# Engineering a minibinder against coenzyme F420-0:L-glutamate ligase

The target is coenzyme F420-0:L-glutamate ligase.

Target sequence: MAPEIRIIGVEGIPEARAGDDVADLIATGLEQSGLEIETGDVLVVTHKLVSKAEGRLVALETVQPSAFAEWVAHRYGKDPRQVEVVLRESARIVRMDRGIIIAETRHGFVCANAGVDASNVPPGHVSLLPKDPDASAAHIRASLIQRFGREHAVIITDSFGRPWRNGIVNIAIGAAGMQPLLDYRGQADTFGNELRITIMAVADELAAAAELVMGKVERCPAAIVRGYRYQPGPGRAADLVMPPERDLFR

Starting binder: SEDEEEVEEEFAEMAKLLAEWVKENSNGDDSDRLRRLFIELKKIFKEEFEEEREERLRRRRRR

Folding the sequences together gives this model.
Amino acid sequence: MAPEIRIIGVEGIPEARAGDDVADLIATGLEQSGLEIETGDVLVVTHKLVSKAEGRLVALETVQPSAFAEWVAHRYGKDPRQVEVVLRESARIVRMDRGIIIAETRHGFVCANAGVDASNVPPGHVSLLPKDPDASAAHIRASLIQRFGREHAVIITDSFGRPWRNGIVNIAIGAAGMQPLLDYRGQADTFGNELRITIMAVADELAAAAELVMGKVERCPAAIVRGYRYQPGPGRAADLVMPPERDLFR
Amino acid sequence: SEDEEEVEEEFAEMAKLLAEWVKENSNGDDSDRLRRLFIELKKIFKEEFEEEREERLRRRRRR
Repeated sequence: MAPEIRIIGVEGIPEARAGDDVADLIATGLEQSGLEIETGDVLVVTHKLVSKAEGRLVALETVQPSAFAEWVAHRYGKDPRQVEVVLRESARIVRMDRGIIIAETRHGFVCANAGVDASNVPPGHVSLLPKDPDASAAHIRASLIQRFGREHAVIITDSFGRPWRNGIVNIAIGAAGMQPLLDYRGQADTFGNELRITIMAVADELAAAAELVMGKVERCPAAIVRGYRYQPGPGRAADLVMPPERDLFR
Repeated sequence: SEDEEEVEEEFAEMAKLLAEWVKENSNGDDSDRLRRLFIELKKIFKEEFEEEREERLRRRRRR
């Protein structure tokens, strides 16, 4: 039988508010959509759902920018309140050029504005990434397994740009119940050659594929990927972060 | 020169404001992050101010 994967958007998930349980929100959407999690599914969740539930929205009117943030904002034509928030979310500034800030987050993610984002939030607000997306994924997974009794994996996603390639793509920033990397090293290819460097970021591939049904402007913040044979395990999306000693872009 | 002094004074002001930001946001759990951020930002702006100084010198020579 030909290999096949289905990707099913979970509609009917309520708007998240701080203090909500993401697993309960997703369960509501599953019920309204007539969907059930099946054993072996990968549940893909946008970080926006998680961030809203975890109190990671910031009203810019509450932000008192530092004199440094004011100086930066004046120099580059930016909102000093947003600059202040970006600095607080940054572990390292990779590039700051003509109003573009590329930063490394505390998680190790290199992305625009340290993941600080004004899209799909109320006007005058920005969202921050979840503080610990791997922990968030683990919590969602544990809660849904407890509720429905079906083994599955959870991935939390965000959209990142990438060097040299135009366009943004979804990647995994949190993972639970699966190995996010598929390591072929030490195996033979179809000609018997040893694979010495092939490690596939399958969590990122799943994140990108699920975005096709979740949409940027639609209210489908989660999807089920069904039919992909993931490797169960305790891996985390943090494993996808390139170690500094091997990062050619530092 | 006066142009070089102005660029150096602006860099010094930036560095002072950055140090104040680091101090205002410091706590025991964040000290390594803030130290690295301080170092990296100073380096970024030092390079930018060096380019600005060279550009001012080029403009003055053309006039």

Nothing here is measured, since every structure and every effect on binding is a model's prediction.

## The second helix near target Ala91

Following L34A, the target is predicted to be bound better than by the starting design. Neither leucine nor alanine at this position in the binder's second helix makes lasting contact with the target, but binder Leu37 now rests against target Ala91. The smaller side chain may let the helix settle differently. This variant becomes the template, the design on which further mutations are made.

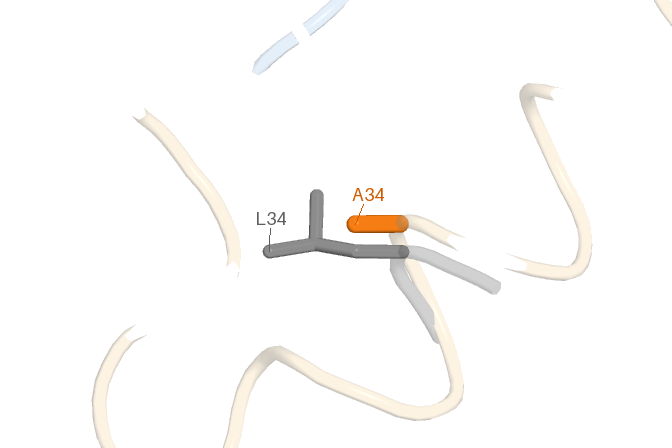
L34A, with no target residue near enough to draw; close-ups show the old side chain in gray, the new one in orange and target residues in blue. These views use one predicted model apiece and draw its polar contacts as dashes; only those that persist from model to model count as bonds in the text.

On this prediction, R36K would make binding about the same. Arginine and lysine both only graze target Ala91, so exchanging one long, positive side chain for another probably matters little. The template keeps Arg36.

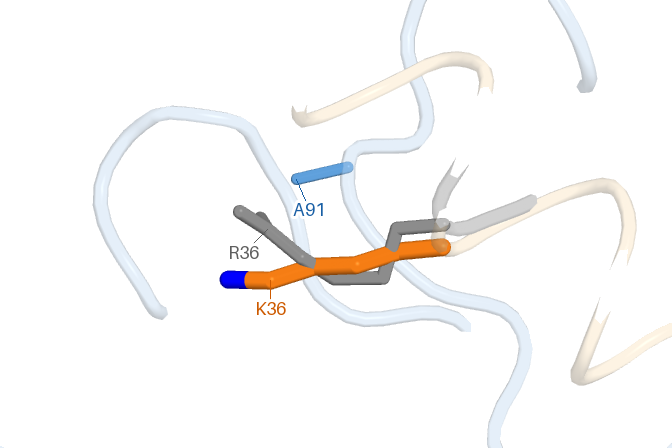
R36K beside target Ala91.

## The surface around target Phe68 and Trp71

Predicted affinity following F45L turns out lower. Binder Phe45, in the second helix, lies against target Phe68, Trp71, Tyr76 and Met96, whereas leucine reaches only Phe68. The template's salt bridge from binder Glu10 to target Arg75 also disappears. This largely aromatic patch seems to need a broad ring to cover it, and Phe45 stays.

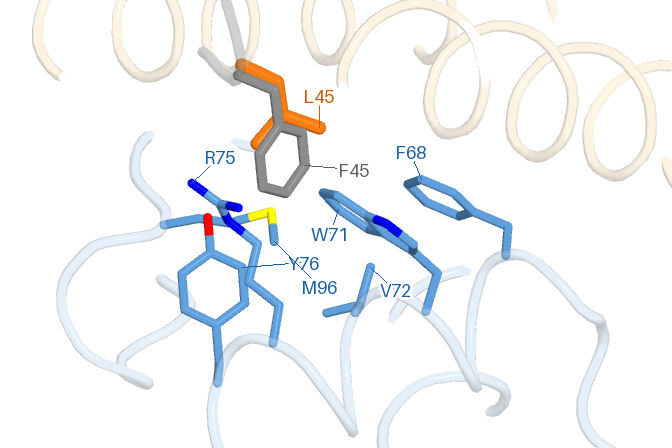
F45L among target Phe68, Trp71, Tyr76 and Met96.

Following M14F/L17I, the target is expected to be bound far worse than by the template. In the binder's first helix, Met14 and Leu17 both cover target Phe68 and Trp71, and Leu17 also touches Ala67. The variant cannot be placed reliably on the target, so its contacts are unknown. A rigid ring and a side chain branched near the backbone may fit poorly here, but their effects cannot be separated. Neither is kept.

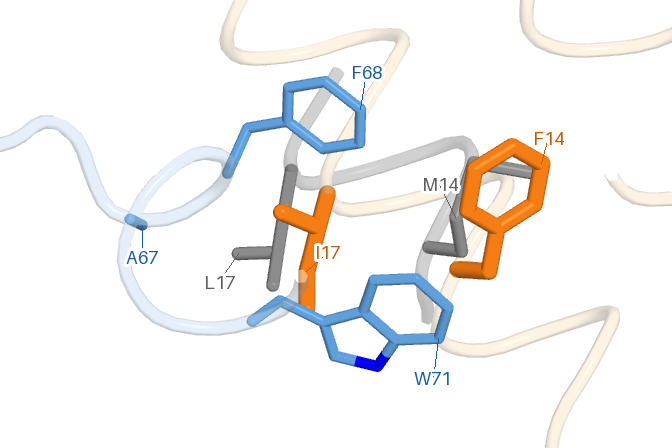
M14F/L17I with target Ala67, Phe68 and Trp71.

As modelled, E10H/E48A would make binding weaker. Binder Glu10 and Glu48, one on each helix, both form salt bridges with target Arg75, and Glu48 also hydrogen-bonds to target Tyr76. Neither replacement holds a stable contact. Removing negative charge around the arginine is a likely cause, although each mutation's share is unknown. Both glutamates remain.

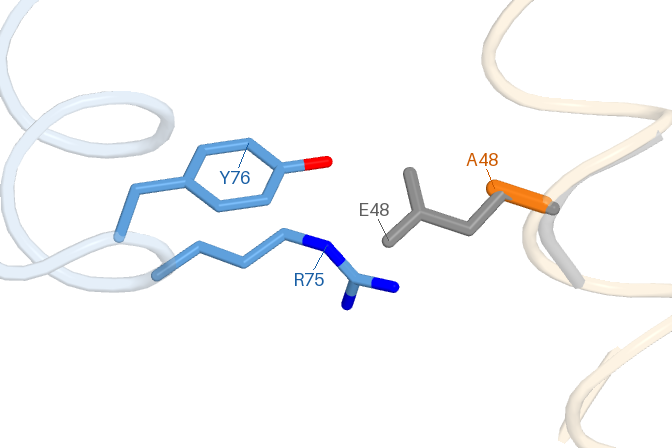
E48A with target Arg75 and Tyr76.

Computed affinity following L18K comes out lower. Lysine still touches target Phe68 from the first helix, as leucine does, but binder Met14 loses that ring and binder Trp21 loses target Ser66. A charge at this nonpolar site may disturb how the helix lies. Leu18 is retained.

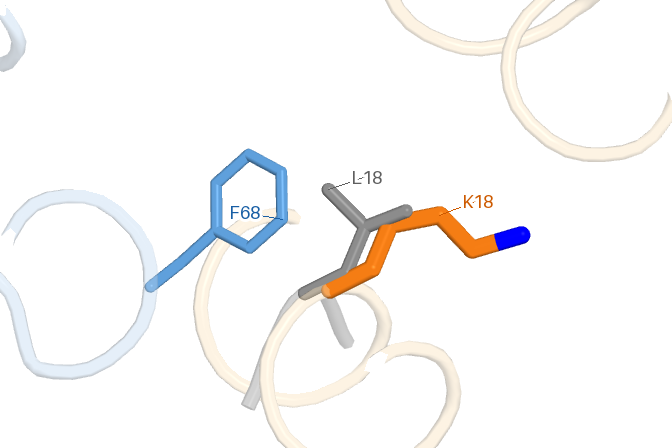
L18K next to target Phe68.

With L41E, the target is predicted to be bound far less well than by the template. Binder Leu41, in the second helix, sits against target Phe68 and Ile93, while the glutamate variant has no dependable bound structure. Burying a carboxylate between hydrophobic side chains would strip it of water without supplying a partner, which plausibly explains the large loss. The mutation is dropped.

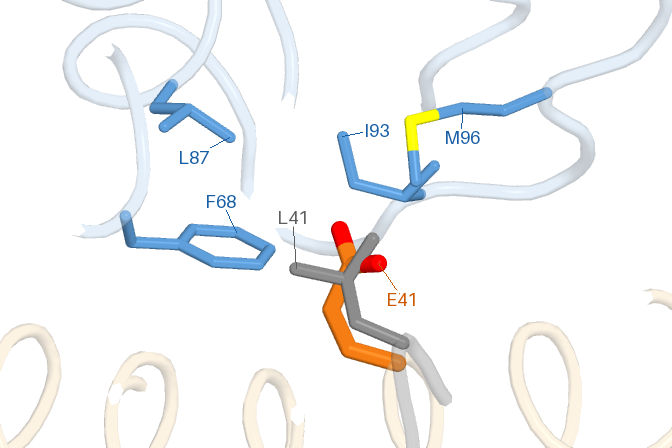
L41E amid target Phe68, Leu87, Ile93 and Met96.

On this prediction, M14I would make binding much weaker. Methionine touches both target Phe68 and Trp71, but isoleucine keeps only Trp71, and binder Leu37 parts from target Ala91. A long, flexible, unbranched chain may be what reaches both rings, a reading that also fits M14F/L17I. The template keeps Met14.

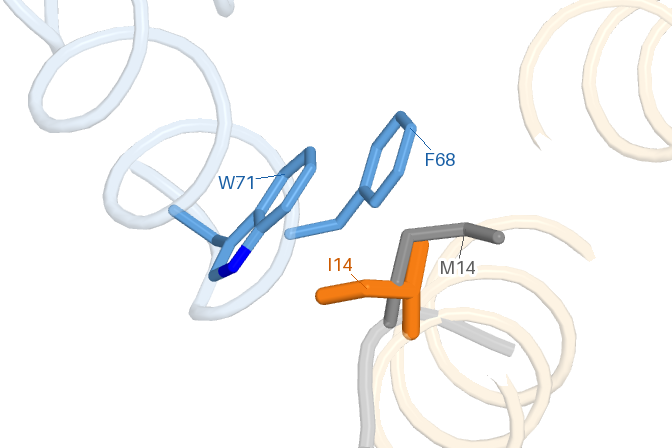
M14I with target Phe68 and Trp71.

## The region of target Arg75 and Tyr76

Modelled affinity following E52F turns out lower. Binder Glu52, farther along the second helix, forms another salt bridge with target Arg75. Phenylalanine gives up that pairing and finds no lasting contact in exchange, which suggests that charge is more useful here than hydrophobic bulk. Glu52 stays.

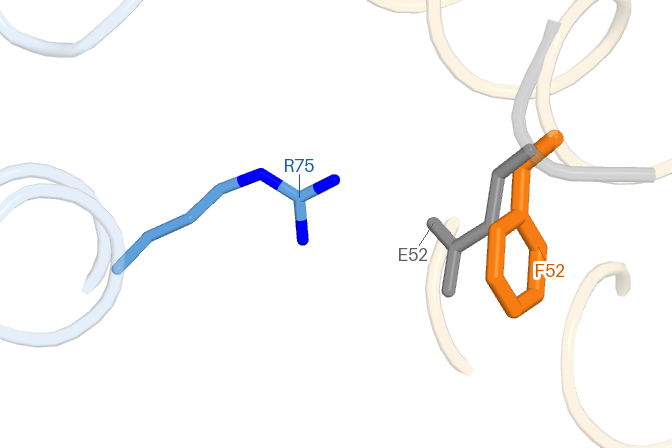
E52F near target Arg75.

Following L17E/E48R, the target is expected to be bound far worse than by the template. Binder Glu17 keeps leucine's contacts with target Ala67 and Phe68 but loses Trp71. Binder Arg48 still hydrogen-bonds to target Tyr76, and its salt bridge goes to Asp97 instead of Arg75. Binder Trp21 and Phe45 also lose target Phe68 and Tyr76, respectively. The new ion pair apparently cannot offset these losses, though neither mutation can be blamed alone. Both are discarded.

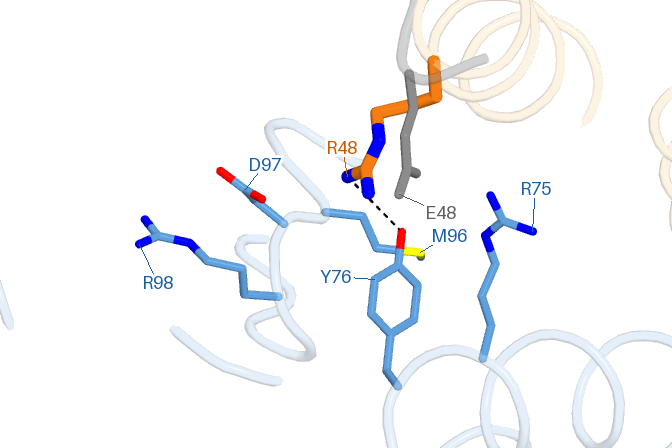
E48R with target Arg75, Tyr76 and Asp97.

According to the model, F45I would weaken binding. Isoleucine preserves the contacts with target Phe68, Trp71 and Met96, and binder Leu41 gains one with that methionine. Like leucine at this position, however, it misses target Tyr76. Hydrophobicity alone thus seems insufficient without the ring's reach, and Phe45 is again retained.

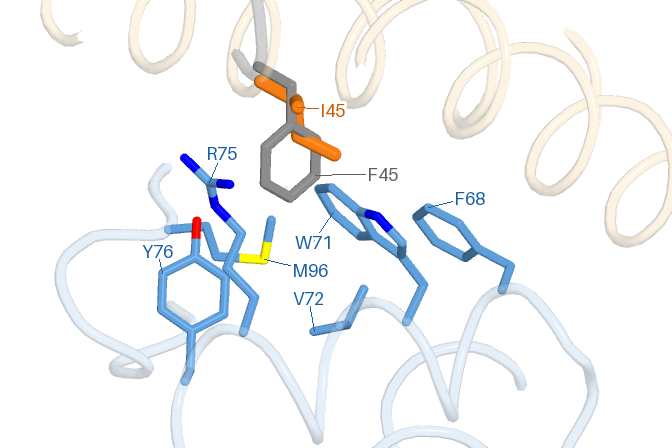
F45I among target Phe68, Trp71, Tyr76 and Met96.

## The loop residues Ser90 and Arg106 of the target

Predicted affinity following R33Y is lower. Binder Arg33, early in the second helix, hydrogen-bonds to the backbone of target Leu87 and Ser90 and leans on Ala91 and Arg106. Tyrosine keeps the latter two contacts but not the hydrogen bonds, while binder Trp21 loses target Phe68 and binder Leu37 loses target Ala91. The backbone bonds appear to outweigh any repulsion between the two arginines, and Arg33 remains.

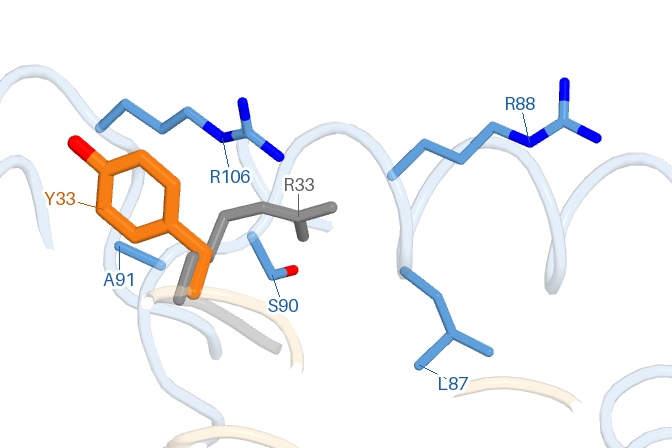
R33Y with target Leu87, Ser90, Ala91 and Arg106.

Following V22T/D30E, the target is predicted to be bound better than by the template. Binder position 22, in the first helix, has no persistent target contact as either valine or threonine. Position 30, in the second, forms a salt bridge with target Arg106 both before and after, and binder Leu37 loses target Ala91. The longer glutamate might pair more comfortably, but the contacts do not explain the gain or assign it to either mutation. Both pass into the new template.

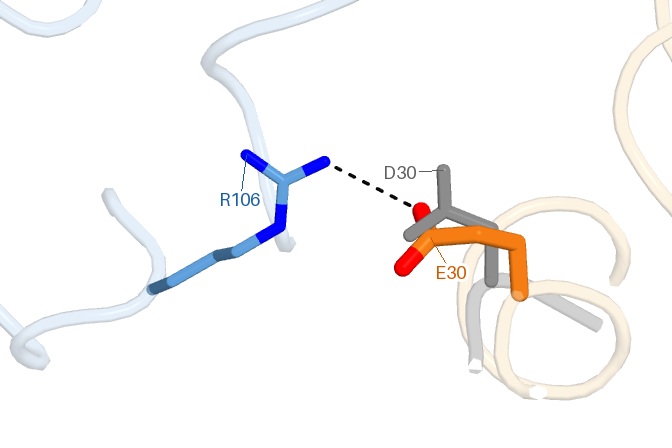
D30E beside target Arg106.

## The target-facing side of the second helix

On this prediction, L41E/F45Y would make binding far weaker. In the template, binder Leu41 and Phe45 together cover target Phe68, Trp71, Tyr76, Ile93 and Met96. The variant's position on the target is too uncertain for contacts to be read. Because L41E alone is already very damaging, it could account for this result, leaving the effect of tyrosine unknown. Neither mutation is carried forward.

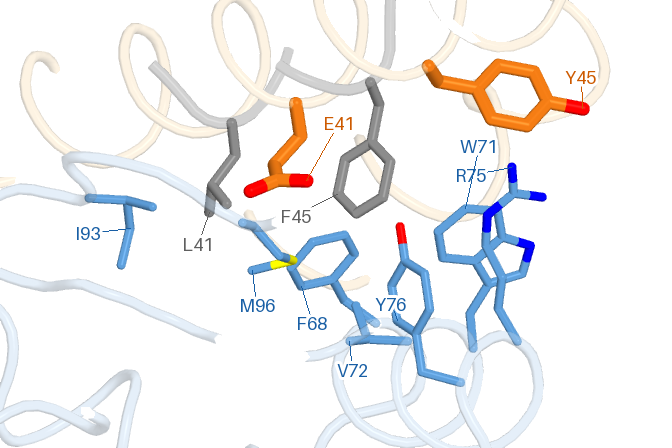
L41E/F45Y laid onto the earlier design's pose, with target Phe68, Trp71, Tyr76, Ile93 and Met96.

Computed affinity following E30R turns out much lower. The salt bridge from binder Glu30 to target Arg106 is lost, and the new arginine finds no stable partner. Binder Arg33 also stops resting on that target arginine, and binder Ile44 leaves target Met96. Since aspartate and glutamate both form the bridge, replacing attraction with repulsion is the likely cause. Glu30 stays.

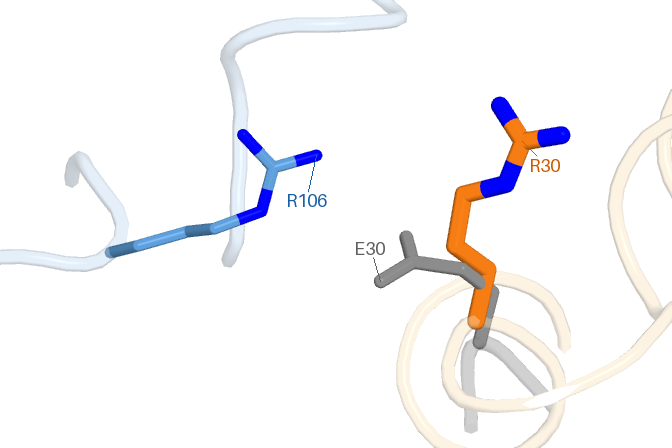
E30R with target Arg106.

Following E40D, the target is expected to be bound better than by the template. Binder Glu40 lies against target Arg92, whereas aspartate sits against Ile93 and hydrogen-bonds to its backbone. Binder Arg36 now touches target Arg92, although binder Ile44 loses target Met96. The shorter side chain seems to hold its carboxylate at a suitable distance from the target strand. The mutation is kept.

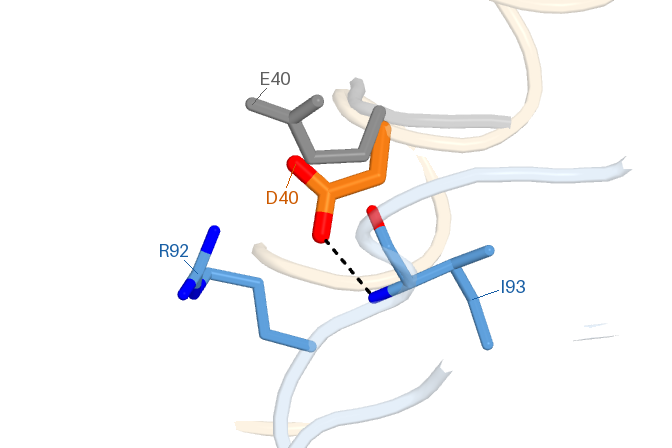
E40D with target Arg92 and Ile93.

## The whole interface

The best design carries V22T/D30E/L34A/E40D and is predicted, with a confidently modelled interface, to bind far better than the starting binder.

Final sequence: SEDEEEVEEEFAEMAKLLAEWTKENSNGDESDRARRLFIDLKKIFKEEFEEEREERLRRRRRR

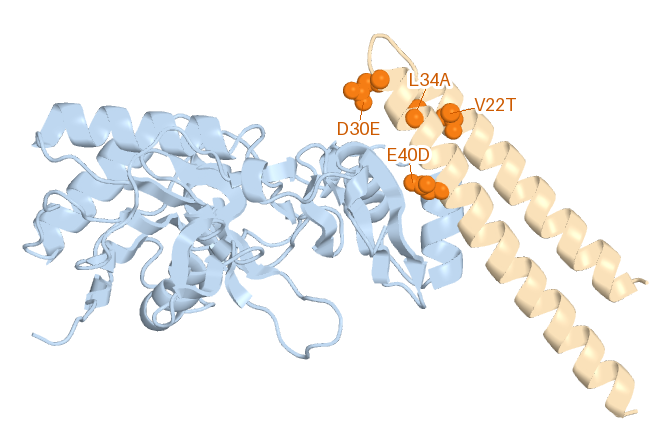
The final complex, with the target in pale blue, the binder in pale orange and the side chains that differ from the start as orange spheres.

The predictions favor a hydrophobic center over target Phe68, Trp71 and Ile93. The binder supplies it with a flexible methionine at 14, leucines at 17, 18 and 41, and a phenylalanine ring at 45, although position 17 is tested only in paired mutations.

Around this center, they favor matched polar groups. Binder glutamates at 10, 48 and 52 face target Arg75, with the clearest evidence for Glu52, and an acidic residue at 30 faces target Arg106. Binder Arg33 and the short Asp40 add hydrogen bonds to the target backbone. Away from direct contact, alanine is preferred to leucine at binder position 34.

The changes to avoid in the binder, on these predictions, are charge within the hydrophobic center, isoleucine at 14, smaller aliphatic residues at 45, loss of the backbone bonds at 33, and removal or reversal of the negative charges facing target Arg75 and Arg106.